The target is a PqqD family protein from Thermococcus (possibly one domain of it), with this sequence: MEESLLFSPFYKPKIKPLHIISYSDYALCYDYSTGRIFTVNKMGELVLKYSNGSLTIKEIANYVKKDIDEEIDIEIITKDILEFIKHLSKLGLLQNDKEACE
The binder is a nanobody, numbered sequentially along its chain, and it starts as: QVQLQESGGGLVQAGGSLRLSCAASERISSFLMMGWFRQGPGKEREFAAAILIRDGFTYYADSVKGRFTISRDNDKNTVYLQMNSLKPDDTAVYYCAAVKPSDKPTVTSLEEAEYWGQGTQVTVSS

This is the structural model for those sequences.
Amino acid sequence: MEESLLFSPFYKPKIKPLHIISYSDYALCYDYSTGRIFTVNKMGELVLKYSNGSLTIKEIANYVKKDIDEEIDIEIITKDILEFIKHLSKLGLLQNDKEACE
Amino acid sequence: QVQLQESGGGLVQAGGSLRLSCAASERISSFLMMGWFRQGPGKEREFAAAILIRDGFTYYADSVKGRFTISRDNDKNTVYLQMNSLKPDDTAVYYCAAVKPSDKPTVTSLEEAEYWGQGTQVTVSS
Repeated sequence: MEESLLFSPFYKPKIKPLHIISYSDYALCYDYSTGRIFTVNKMGELVLKYSNGSLTIKEIANYVKKDIDEEIDIEIITKDILEFIKHLSKLGLLQNDKEACE
Repeated sequence: QVQLQESGGGLVQAGGSLRLSCAASERISSFLMMGWFRQGPGKEREFAAAILIRDGFTYYADSVKGRFTISRDNDKNTVYLQMNSLKPDDTAVYYCAAVKPSDKPTVTSLEEAEYWGQGTQVTVSS
């Protein structure tokens, strides 16, 4: 059982290079390094937009909350984004998920 | 509760063709993605083909490109796999899989699909 405490409050996720094609309901993503194709939903695409290595997960949540123009609890969005980032890490889609908090 | 039912498997000579069907218990427009996996004797389950339901984009494993075609029929709530130029190596149980959209940030991979059929056997004799 591995809970993701890899991501400290200072962790700034950075997505690996992807070719992304946006559609109305989702984005199609191509991983250049493996040749795999996957999709993210519109919320996931928005989170990928901010996963550039410059923002913490909490900062990403704040930007996402602004973009969706809804009254959603920031704690809920933050939790959902953390789970999404952990899933990306499991799929090998992050560049910096092995960095220690030292 | 979503149900997926495969049909159309059977015994076929090498070089022959089969068309598999995957009937869904609800409108396939409710899914984000559907597709096919296969598991040959003594092998791991492997991806074969997928279709993005709303836009109709398709993609295939290298081993089946040019021979297999995935398609959908919204009126019949069915996804098809047309398999041409069949080889003995295509012998496998073929599984239909489907993924629904989510309102949370999600990454969707058909390999991690929530919904699976029970499989249909395809046997290609030499």

Structures and outcomes alike here are computed: a model predicts each interface and scores it, and nothing is measured in the lab. Every design is compared with the current lead, the best one so far.

The starting nanobody sits across a strand-rich face of the target and the helix beside it. Its first two binding loops, CDR1 and CDR2, cover target residues Tyr23, Asp25, Tyr26, Leu28 and Ile37. Its long third loop, CDR3, runs along target residues 36 to 41, pairing with Thr39 and Asn41 through the backbone. It also reaches the helix at target residues Phe84, His87, Leu88 and Leu91. The site is mostly greasy and aromatic, with charges at Asp25, Arg36 and Asp80.

Problem: What is the binding outcome of Asp55 to Met in CDR2 with Thr106 to Ser in CDR3?

Solution: A predicted improvement, and both substitutions join the current lead. Asp55 packs on the target's Tyr23 and hydrogen-bonds to Tyr26; Met55 packs on Tyr26 instead. Ser106 keeps the backbone hydrogen bonds to Asn41 but loses the one made by the Thr side chain. Elsewhere, the backbone of Val107 gains a hydrogen bond to His87, and Ser109 now packs on Phe38. The contacts don't show which substitution helps.

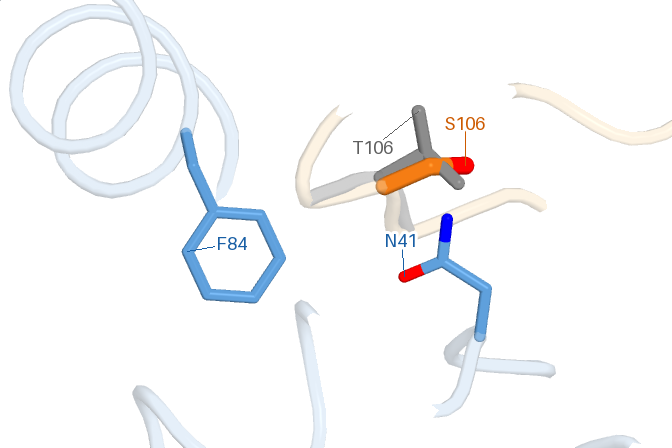
Close-up of Thr106 to Ser, with the old side chain in gray, the new one in orange, and target residues Asn41 and Phe84 in blue. Here and below, any dashes link polar atoms that lie close in one sampled model; the description keeps to bonds found in a majority of the models.

Problem: Give me a call on Leu32 to Phe in CDR1, Phe57 to Tyr in CDR2 and Glu112 to Trp in CDR3: keep, cut, or indifferent?

Solution: Cut; predicted binding worsens. In the current lead, Leu32 packs on the target's Thr39, Phe57 packs on Tyr23, and Glu112 hydrogen-bonds to His87. The model settles on no reliable pose for the variant, so its new contacts can't be read, and the loss can't be pinned on any one of the three.

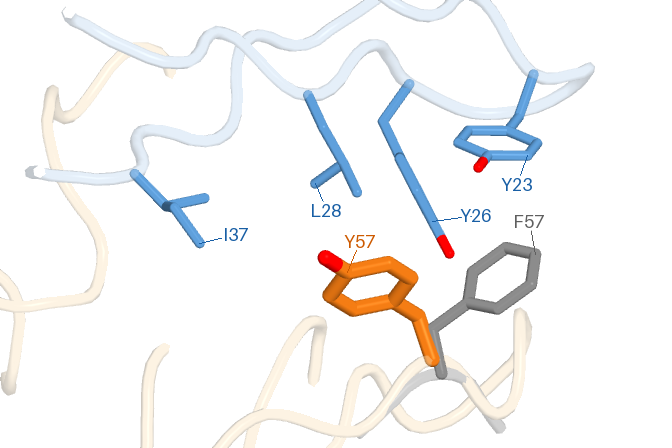
Close-up of Phe57 to Tyr, the variant laid onto the earlier design's pose, with target residues Tyr23, Tyr26, Leu28 and Ile37.

Problem: What is the binding verdict on Leu52 to Ala in CDR2 with Lys104 to Asn and Pro105 to Thr in CDR3?

Solution: Unfavorable: weaker predicted binding. Leu52 packs on the target's Tyr26 and Leu28, and Pro105 covers Met43, Val47, Asp80 and Phe84. Lys104 packs on Asp80 while its backbone hydrogen-bonds to Asn41. Ala offers less greasy surface than Leu, which may contribute, but the variant's pose is uncertain and the three effects can't be separated.

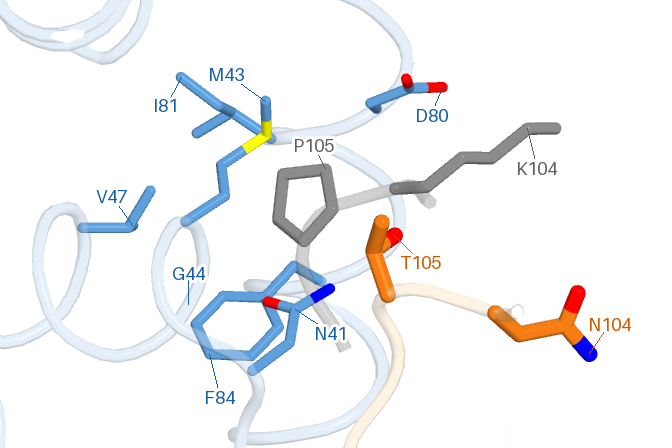
Close-up of Pro105 to Thr and Lys104 to Asn, with target residues Asn41, Met43, Gly44, Val47, Asp80, Ile81 and Phe84.

Problem: Does Lys104 to Asn, on its own, undermine what the current lead already does well against the target?

Solution: Yes, it undermines it badly, by the model's prediction. Lys104 lies against the target's Asp80, and its backbone hydrogen-bonds to Asn41. Asn carries no charge, so losing a positive partner for Asp80 is a likely cause. No dependable pose emerges to confirm it.

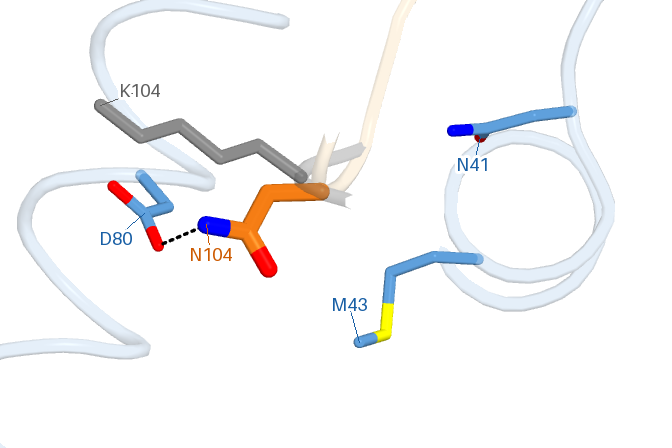
Close-up of Lys104 to Asn, with target residues Asn41, Met43 and Asp80.

Problem: What is the binding outcome of Asp103 to Tyr, Lys104 to Arg and Ser106 to Gln, all in CDR3?

Solution: A large predicted reduction. Asp103 has only marginal contact with the target's Met43, while Lys104 and Ser106 both hold Asn41 through their backbones. Arg keeps the positive charge of Lys, so charge at position 104 doesn't explain this result. The bulkier Tyr and Gln may disturb the loop, but the model's pose is too unsure to tell.

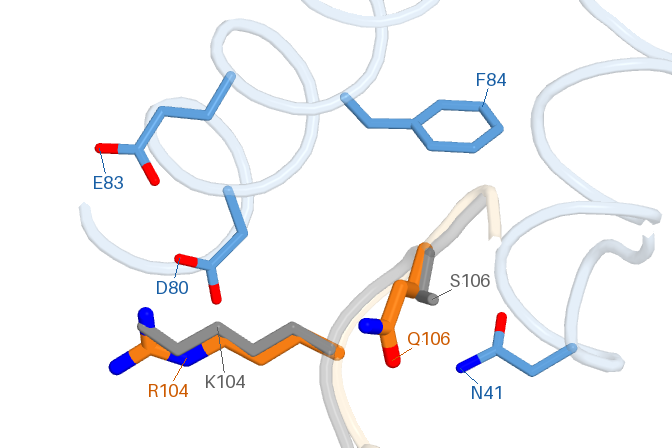
Close-up of Ser106 to Gln and Lys104 to Arg, with target residues Asn41, Asp80, Glu83 and Phe84.

Problem: Give me a call on Arg54 to Ser in CDR2 with Lys104 to Asn in CDR3: keep, cut, or indifferent?

Solution: Cut; predicted binding worsens by a wide margin. Arg54 forms a salt bridge with the target's Asp25, which the uncharged Ser can't replace. Yet Lys104 to Asn alone already brings a large predicted loss, so this design says little about position 54. Again the variant has no trustworthy pose.

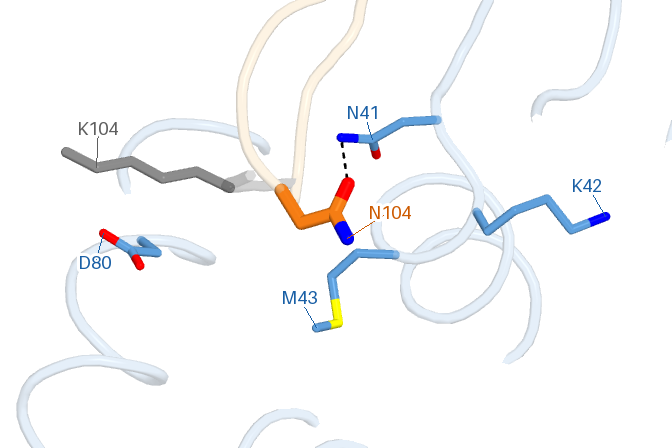
Close-up of Lys104 to Asn, with target residues Asn41, Lys42, Met43 and Asp80.

Problem: What is the binding verdict on Leu32 to Phe in CDR1, Phe57 to Thr in CDR2 and Ser109 to Asp in CDR3?

Solution: Unfavorable: weaker predicted binding. Leu32 packs on the target's Thr39, Phe57 on Tyr23 and Ser109 on Phe38. Asp would put a negative charge near the greasy Phe38, a plausible handicap. The pose is unresolved, though, and the three substitutions share the blame.

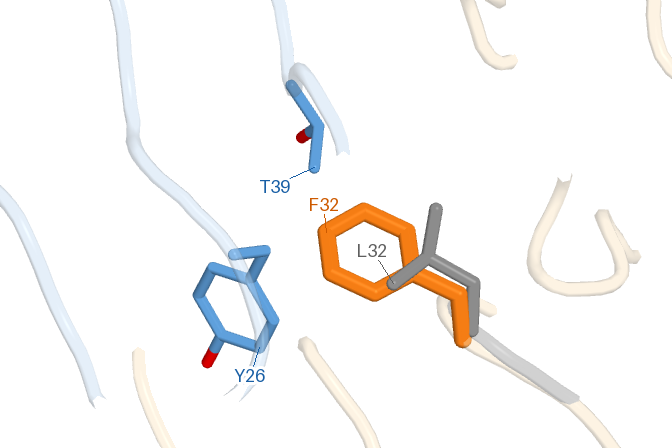
Close-up of Leu32 to Phe, the variant laid onto the earlier design's pose, with target residues Tyr26 and Thr39.

Problem: Does Glu112 to Phe in CDR3 undermine what the current lead already does well against the target?

Solution: Yes, and the predicted loss is large. Glu112 hydrogen-bonds to the target's His87. Phe has neither the charge nor the polar side chain to do that, which probably accounts for the drop. This is a single substitution, so the loss belongs to position 112, even though the variant's own contacts stay unclear.

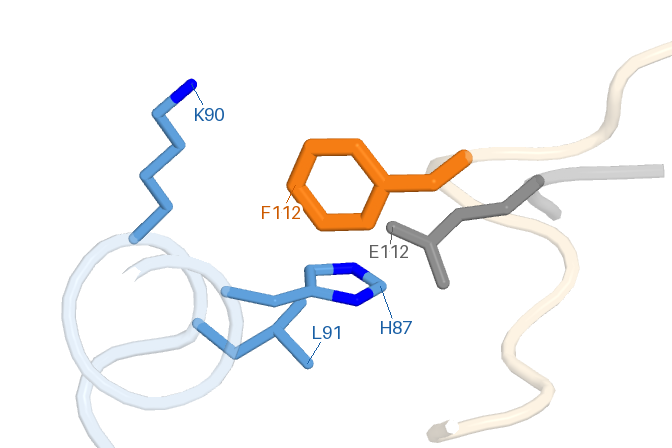
Close-up of Glu112 to Phe, with target residues His87, Lys90 and Leu91.

Problem: What is the binding outcome of Phe57 to Met in CDR2?

Solution: A predicted reduction. Phe57 packs on the target's Tyr23. Met is also greasy but has no aromatic ring, so the ring itself may matter here. With no firm pose for the variant, that remains a guess, but the loss does belong to this one substitution.

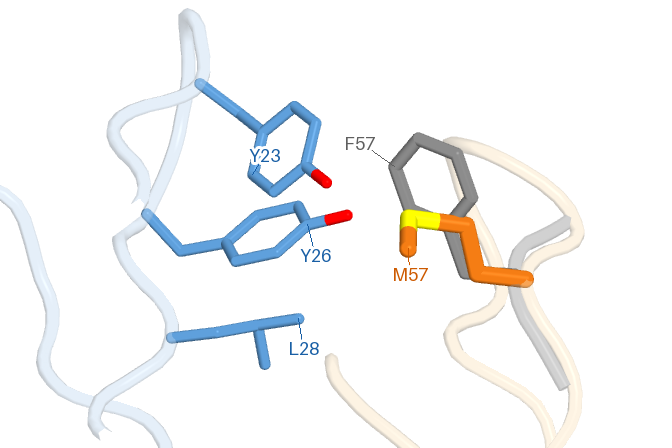
Close-up of Phe57 to Met, with target residues Tyr23, Tyr26 and Leu28.

Problem: Give me a call on Phe57 to Met in CDR2 with Asp103 to Leu and Ser109 to Trp in CDR3: keep, cut, or indifferent?

Solution: Cut; predicted binding is far worse. Phe57 to Met is already unfavorable alone. Of the other two positions, Asp103 only grazes the target's Met43, while Ser109 packs on Phe38. Trp is much larger than Ser and may not fit there, but the model offers no clear pose, and the extra loss can't be divided between positions 103 and 109.

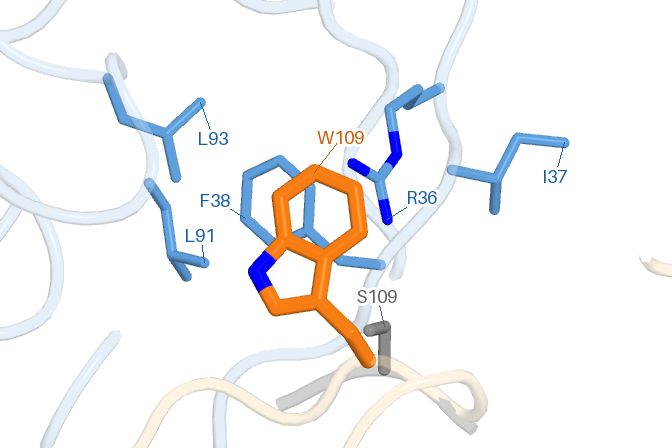
Close-up of Ser109 to Trp, with target residues Arg36, Ile37, Phe38, Leu91 and Leu93.

Problem: What is the binding verdict on Leu52 to Val and Met55 to Arg in CDR2 with Pro105 to Ser in CDR3?

Solution: Favorable: stronger predicted binding, and all three join the current lead. The binder shifts on the target. Val52 keeps Leu28 but gives up Tyr26, Arg55 packs on Tyr23 where Met55 packed on Tyr26, and Ser105 hardly meets the target where Pro105 covered a broad patch. Arg54 loses its salt bridge with Asp25, and the backbones of Ser102 and Lys104 let go of Asn41. In exchange, Met33 and Ala50 pack on Ile37, and Phe47 packs on Gly35. The new greasy contacts may pay for the losses, but no single substitution can claim the gain.

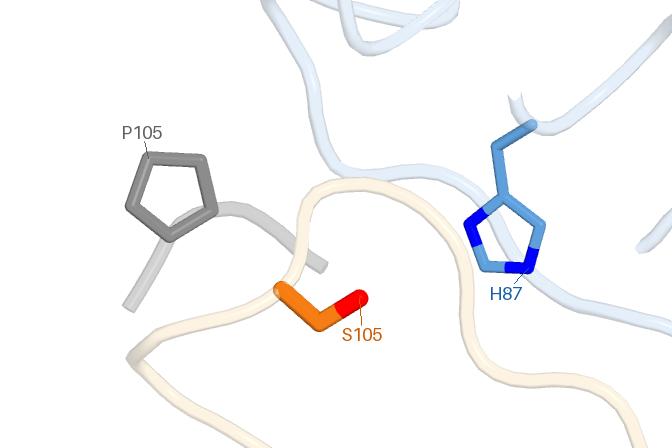
Close-up of Pro105 to Ser, the old binder laid onto the new pose, with target residue His87.

Problem: Does Val107 to Ser with Ser109 to Met, both in CDR3, undermine what the current lead already does well against the target?

Solution: Yes, it undermines it, by prediction. Val107 packs on the target's Phe38, Phe84 and His87; Ser107 keeps only Phe84, plausibly because it is smaller and more polar. Met109 adds Phe38 and His87 to the Leu91 contact Ser109 had. Meanwhile Glu112 loses a salt bridge with Lys90, and Glu111 loses its packing on Leu91. Small gains at Phe47 and Ser105 don't compensate.

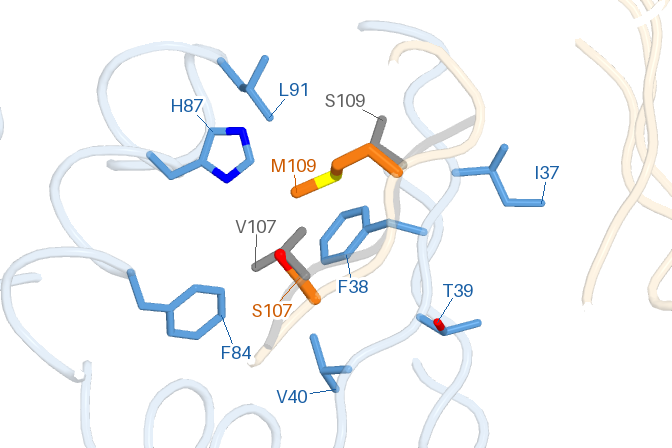
Close-up of Val107 to Ser and Ser109 to Met, with target residues Ile37, Phe38, Thr39, Val40, Phe84, His87 and Leu91.

Problem: What is the binding outcome of Ser106 to Tyr with Leu110 to Gly, both in CDR3?

Solution: A large predicted reduction. Ser106 pairs with the target's Asn41 through the backbone and packs on Phe84. Leu110 pairs with Ile37 in the same way and packs on it too. Gly has no side chain to cover Ile37, a likely part of the loss, but the bulky Tyr may share in it, and the pose can't be relied on.

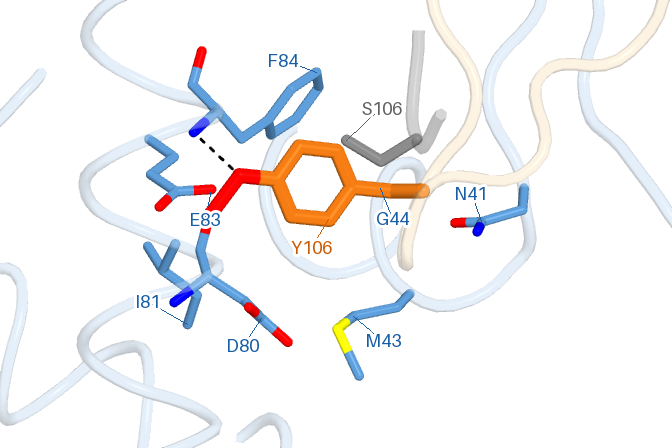
Close-up of Ser106 to Tyr, with target residues Asn41, Met43, Gly44, Asp80, Ile81, Glu83 and Phe84.

Problem: Give me a call on Tyr59 to Leu in CDR2: keep, cut, or indifferent?

Solution: Keep; predicted binding improves by a wide margin, and Leu59 joins the current lead. Tyr59 packs on the target's Leu28, Tyr30 and Ile37. Leu59 holds Tyr30 and Ile37 and swaps Leu28 for Tyr32, while Phe57 takes up Leu28. Arg55 gains a salt bridge with Asp25 and a hydrogen bond to Tyr26. The one loss is a hydrogen bond from the backbone of Tyr60 to Tyr30. A compact, fully greasy side chain seems to suit this patch better than Tyr.

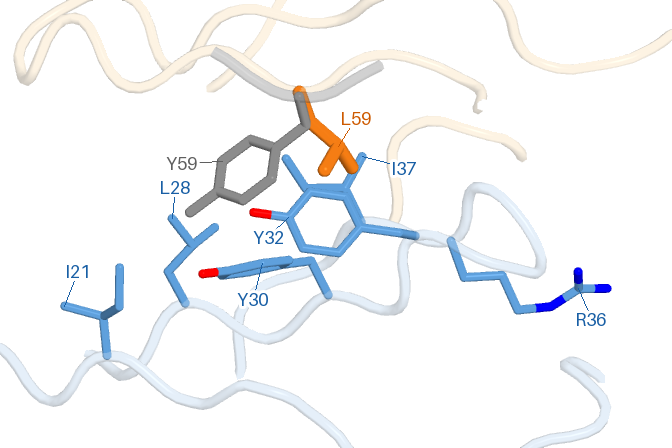
Close-up of Tyr59 to Leu, with target residues Ile21, Leu28, Tyr30, Tyr32, Arg36 and Ile37.

Problem: What is the binding verdict on Arg55 to Met and Leu59 to Gln in CDR2 with Thr108 to Asn in CDR3?

Solution: Unfavorable: far weaker predicted binding. Met55 keeps Tyr23 but loses Tyr26 and the salt bridge with the target's Asp25, since it has no charge. Gln59 still packs on Tyr30 and Ile37 but not Tyr32. Asn108 keeps its backbone pairing with Thr39 and even adds a hydrogen bond. Leu110 loses its hold on Ile37, and Glu111 its packing on Leu91. The three substitutions can't be ranked.

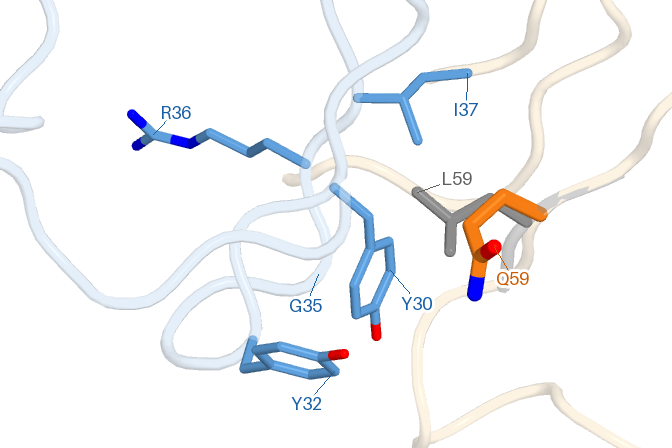
Close-up of Leu59 to Gln, with target residues Tyr30, Tyr32, Gly35, Arg36 and Ile37.

Problem: Does Ala50 to Leu in CDR2 with Leu110 to Trp in CDR3 undermine what the current lead already does well against the target?

Solution: Yes, and severely, according to the prediction. Ala50 and Leu110 both pack on the target's Ile37, and Leu110 also pairs with it through the backbone. Both replacements are larger, so crowding around Ile37 is a reasonable suspicion. The model finds no convincing pose, so neither can be singled out.

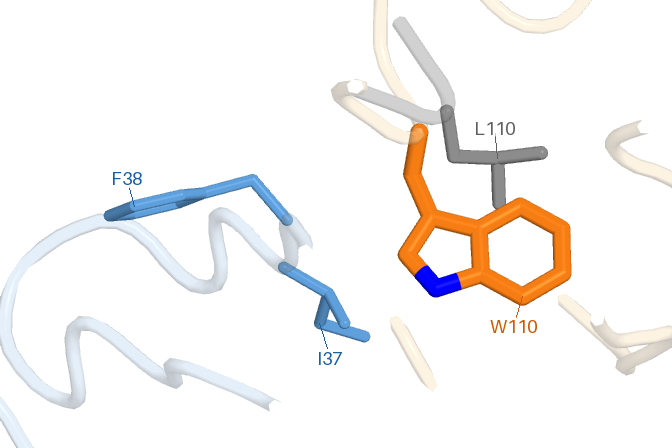
Close-up of Leu110 to Trp, with target residues Ile37 and Phe38.

Problem: What is the binding outcome of Arg55 to Gly with Leu59 to Tyr, both in CDR2?

Solution: A large predicted reduction. Gly55 has no side chain and keeps no steady contact with the target, though Arg54 picks up the salt bridge with Asp25. Tyr59 returns to Leu28, Tyr30 and Ile37 and gives up Tyr32. Phe57 loses Tyr30, and Glu112 loses Leu91. The result agrees with the earlier preference for Leu over Tyr at position 59, but the share due to Gly55 is unknown.

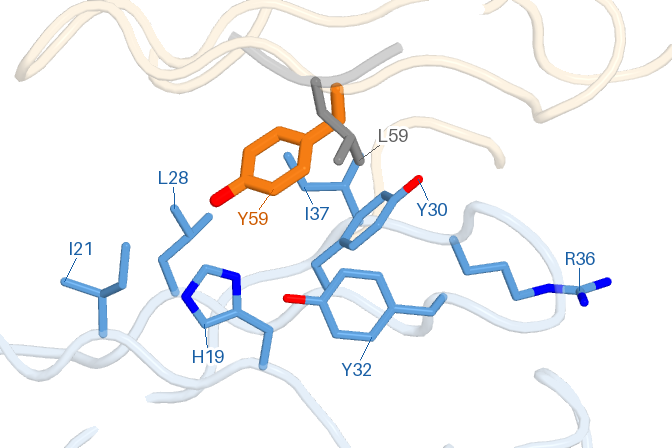
Close-up of Leu59 to Tyr, with target residues His19, Ile21, Leu28, Tyr30, Tyr32, Arg36 and Ile37.

Problem: Give me a call on Arg54 to Ser in CDR2: keep, cut, or indifferent?

Solution: Indifferent; predicted binding is about flat, and the current lead keeps Arg54. In this pose Arg54 has no steady contact with the target, and Ser54 only grazes Tyr26. With Arg55 already serving Asp25, a second positive charge next door is probably spare.

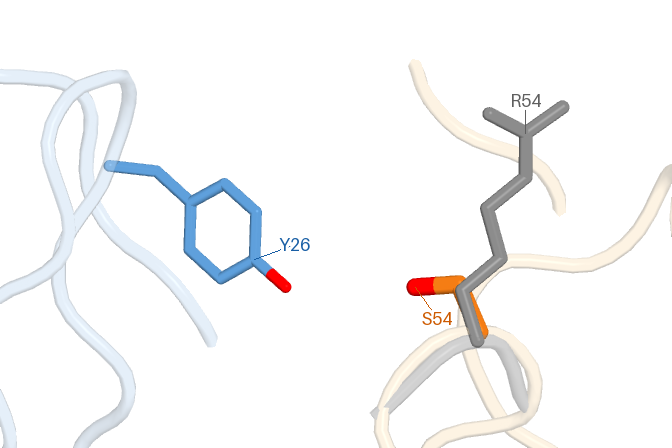
Close-up of Arg54 to Ser, with target residue Tyr26.

Problem: What is the binding verdict on Ala50 to Gln and Arg55 to Trp in CDR2 with Glu111 to Asp in CDR3?

Solution: Unfavorable: far weaker predicted binding. The binder takes up a different pose. Trp55 leaves Tyr23, Asp25 and Tyr26 for a distant patch that includes Met43, Val47, Asp80 and Phe84. Gln50 trades its packing on Ile37 for a hydrogen bond to His87. Asp111 keeps the negative charge but is shorter than Glu, and it loses the salt bridge with the target's Arg36. With everything moved, no one substitution explains the drop.

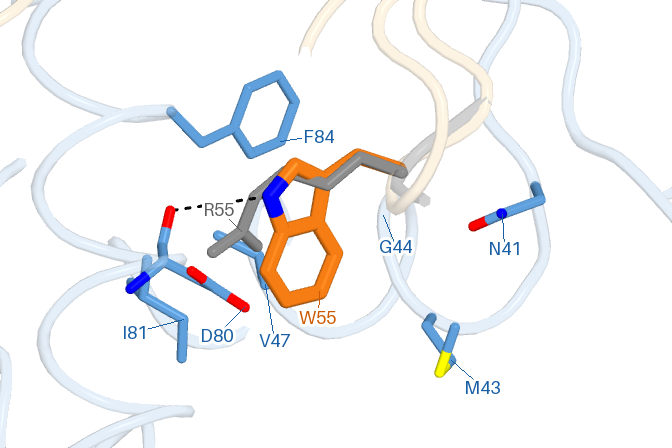
Close-up of Arg55 to Trp, the old binder laid onto the new pose, with target residues Asn41, Met43, Gly44, Val47, Asp80, Ile81 and Phe84.

The best design overall is therefore the lead that gained Leu59. It differs from the start by Leu52 to Val, Asp55 to Arg, Tyr59 to Leu, Pro105 to Ser and Thr106 to Ser, and its predicted binding is far stronger: QVQLQESGGGLVQAGGSLRLSCAASERISSFLMMGWFRQGPGKEREFAAAIVIRRGFTLYADSVKGRFTISRDNDKNTVYLQMNSLKPDDTAVYYCAAVKPSDKSSVTSLEEAEYWGQGTQVTVSS

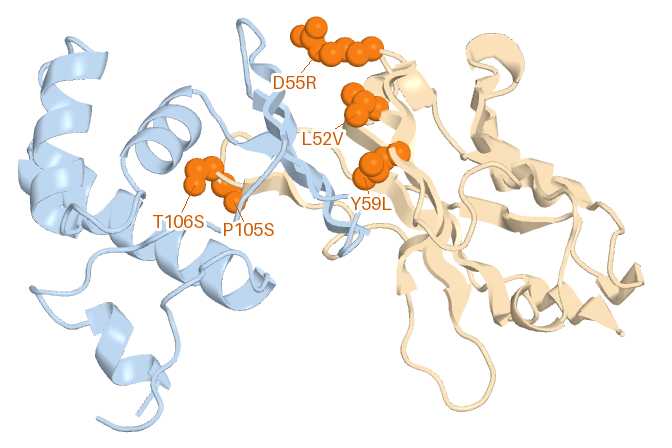
The whole final complex, with the target in pale blue, the binder in pale orange, and the side chains that differ from the start as orange spheres.

So what does this target want from a binder? The predictions most clearly favor a compact, greasy side chain at position 59, where Leu meets Tyr30, Tyr32 and Ile37. Phe suits position 57 better than Met does, and Glu at 112 is worth keeping for His87 and Lys90. Each of these rests on a substitution tested alone.

Other preferences are less certain, because the substitutions came together. Arg at 55 appears to suit Asp25 and the neighboring tyrosines, Val at 107 the greasy pocket around Phe38 and Phe84, and Glu at 111 the charge of Arg36. Small Ala at 50 and Leu at 110 seem to fit against Ile37, and small Ser at 106 sits well beside Asn41 and Phe84.

The predictions advise against polar side chains on the greasy strand face, bulk around Ile37, and loss of the negative charge facing His87. Lys104 deserves caution: replacing it with Asn was costly in the early pose, but its contacts there are gone from the final one, where it was not tested again. Position 54 looks free to vary while Arg55 holds Asp25.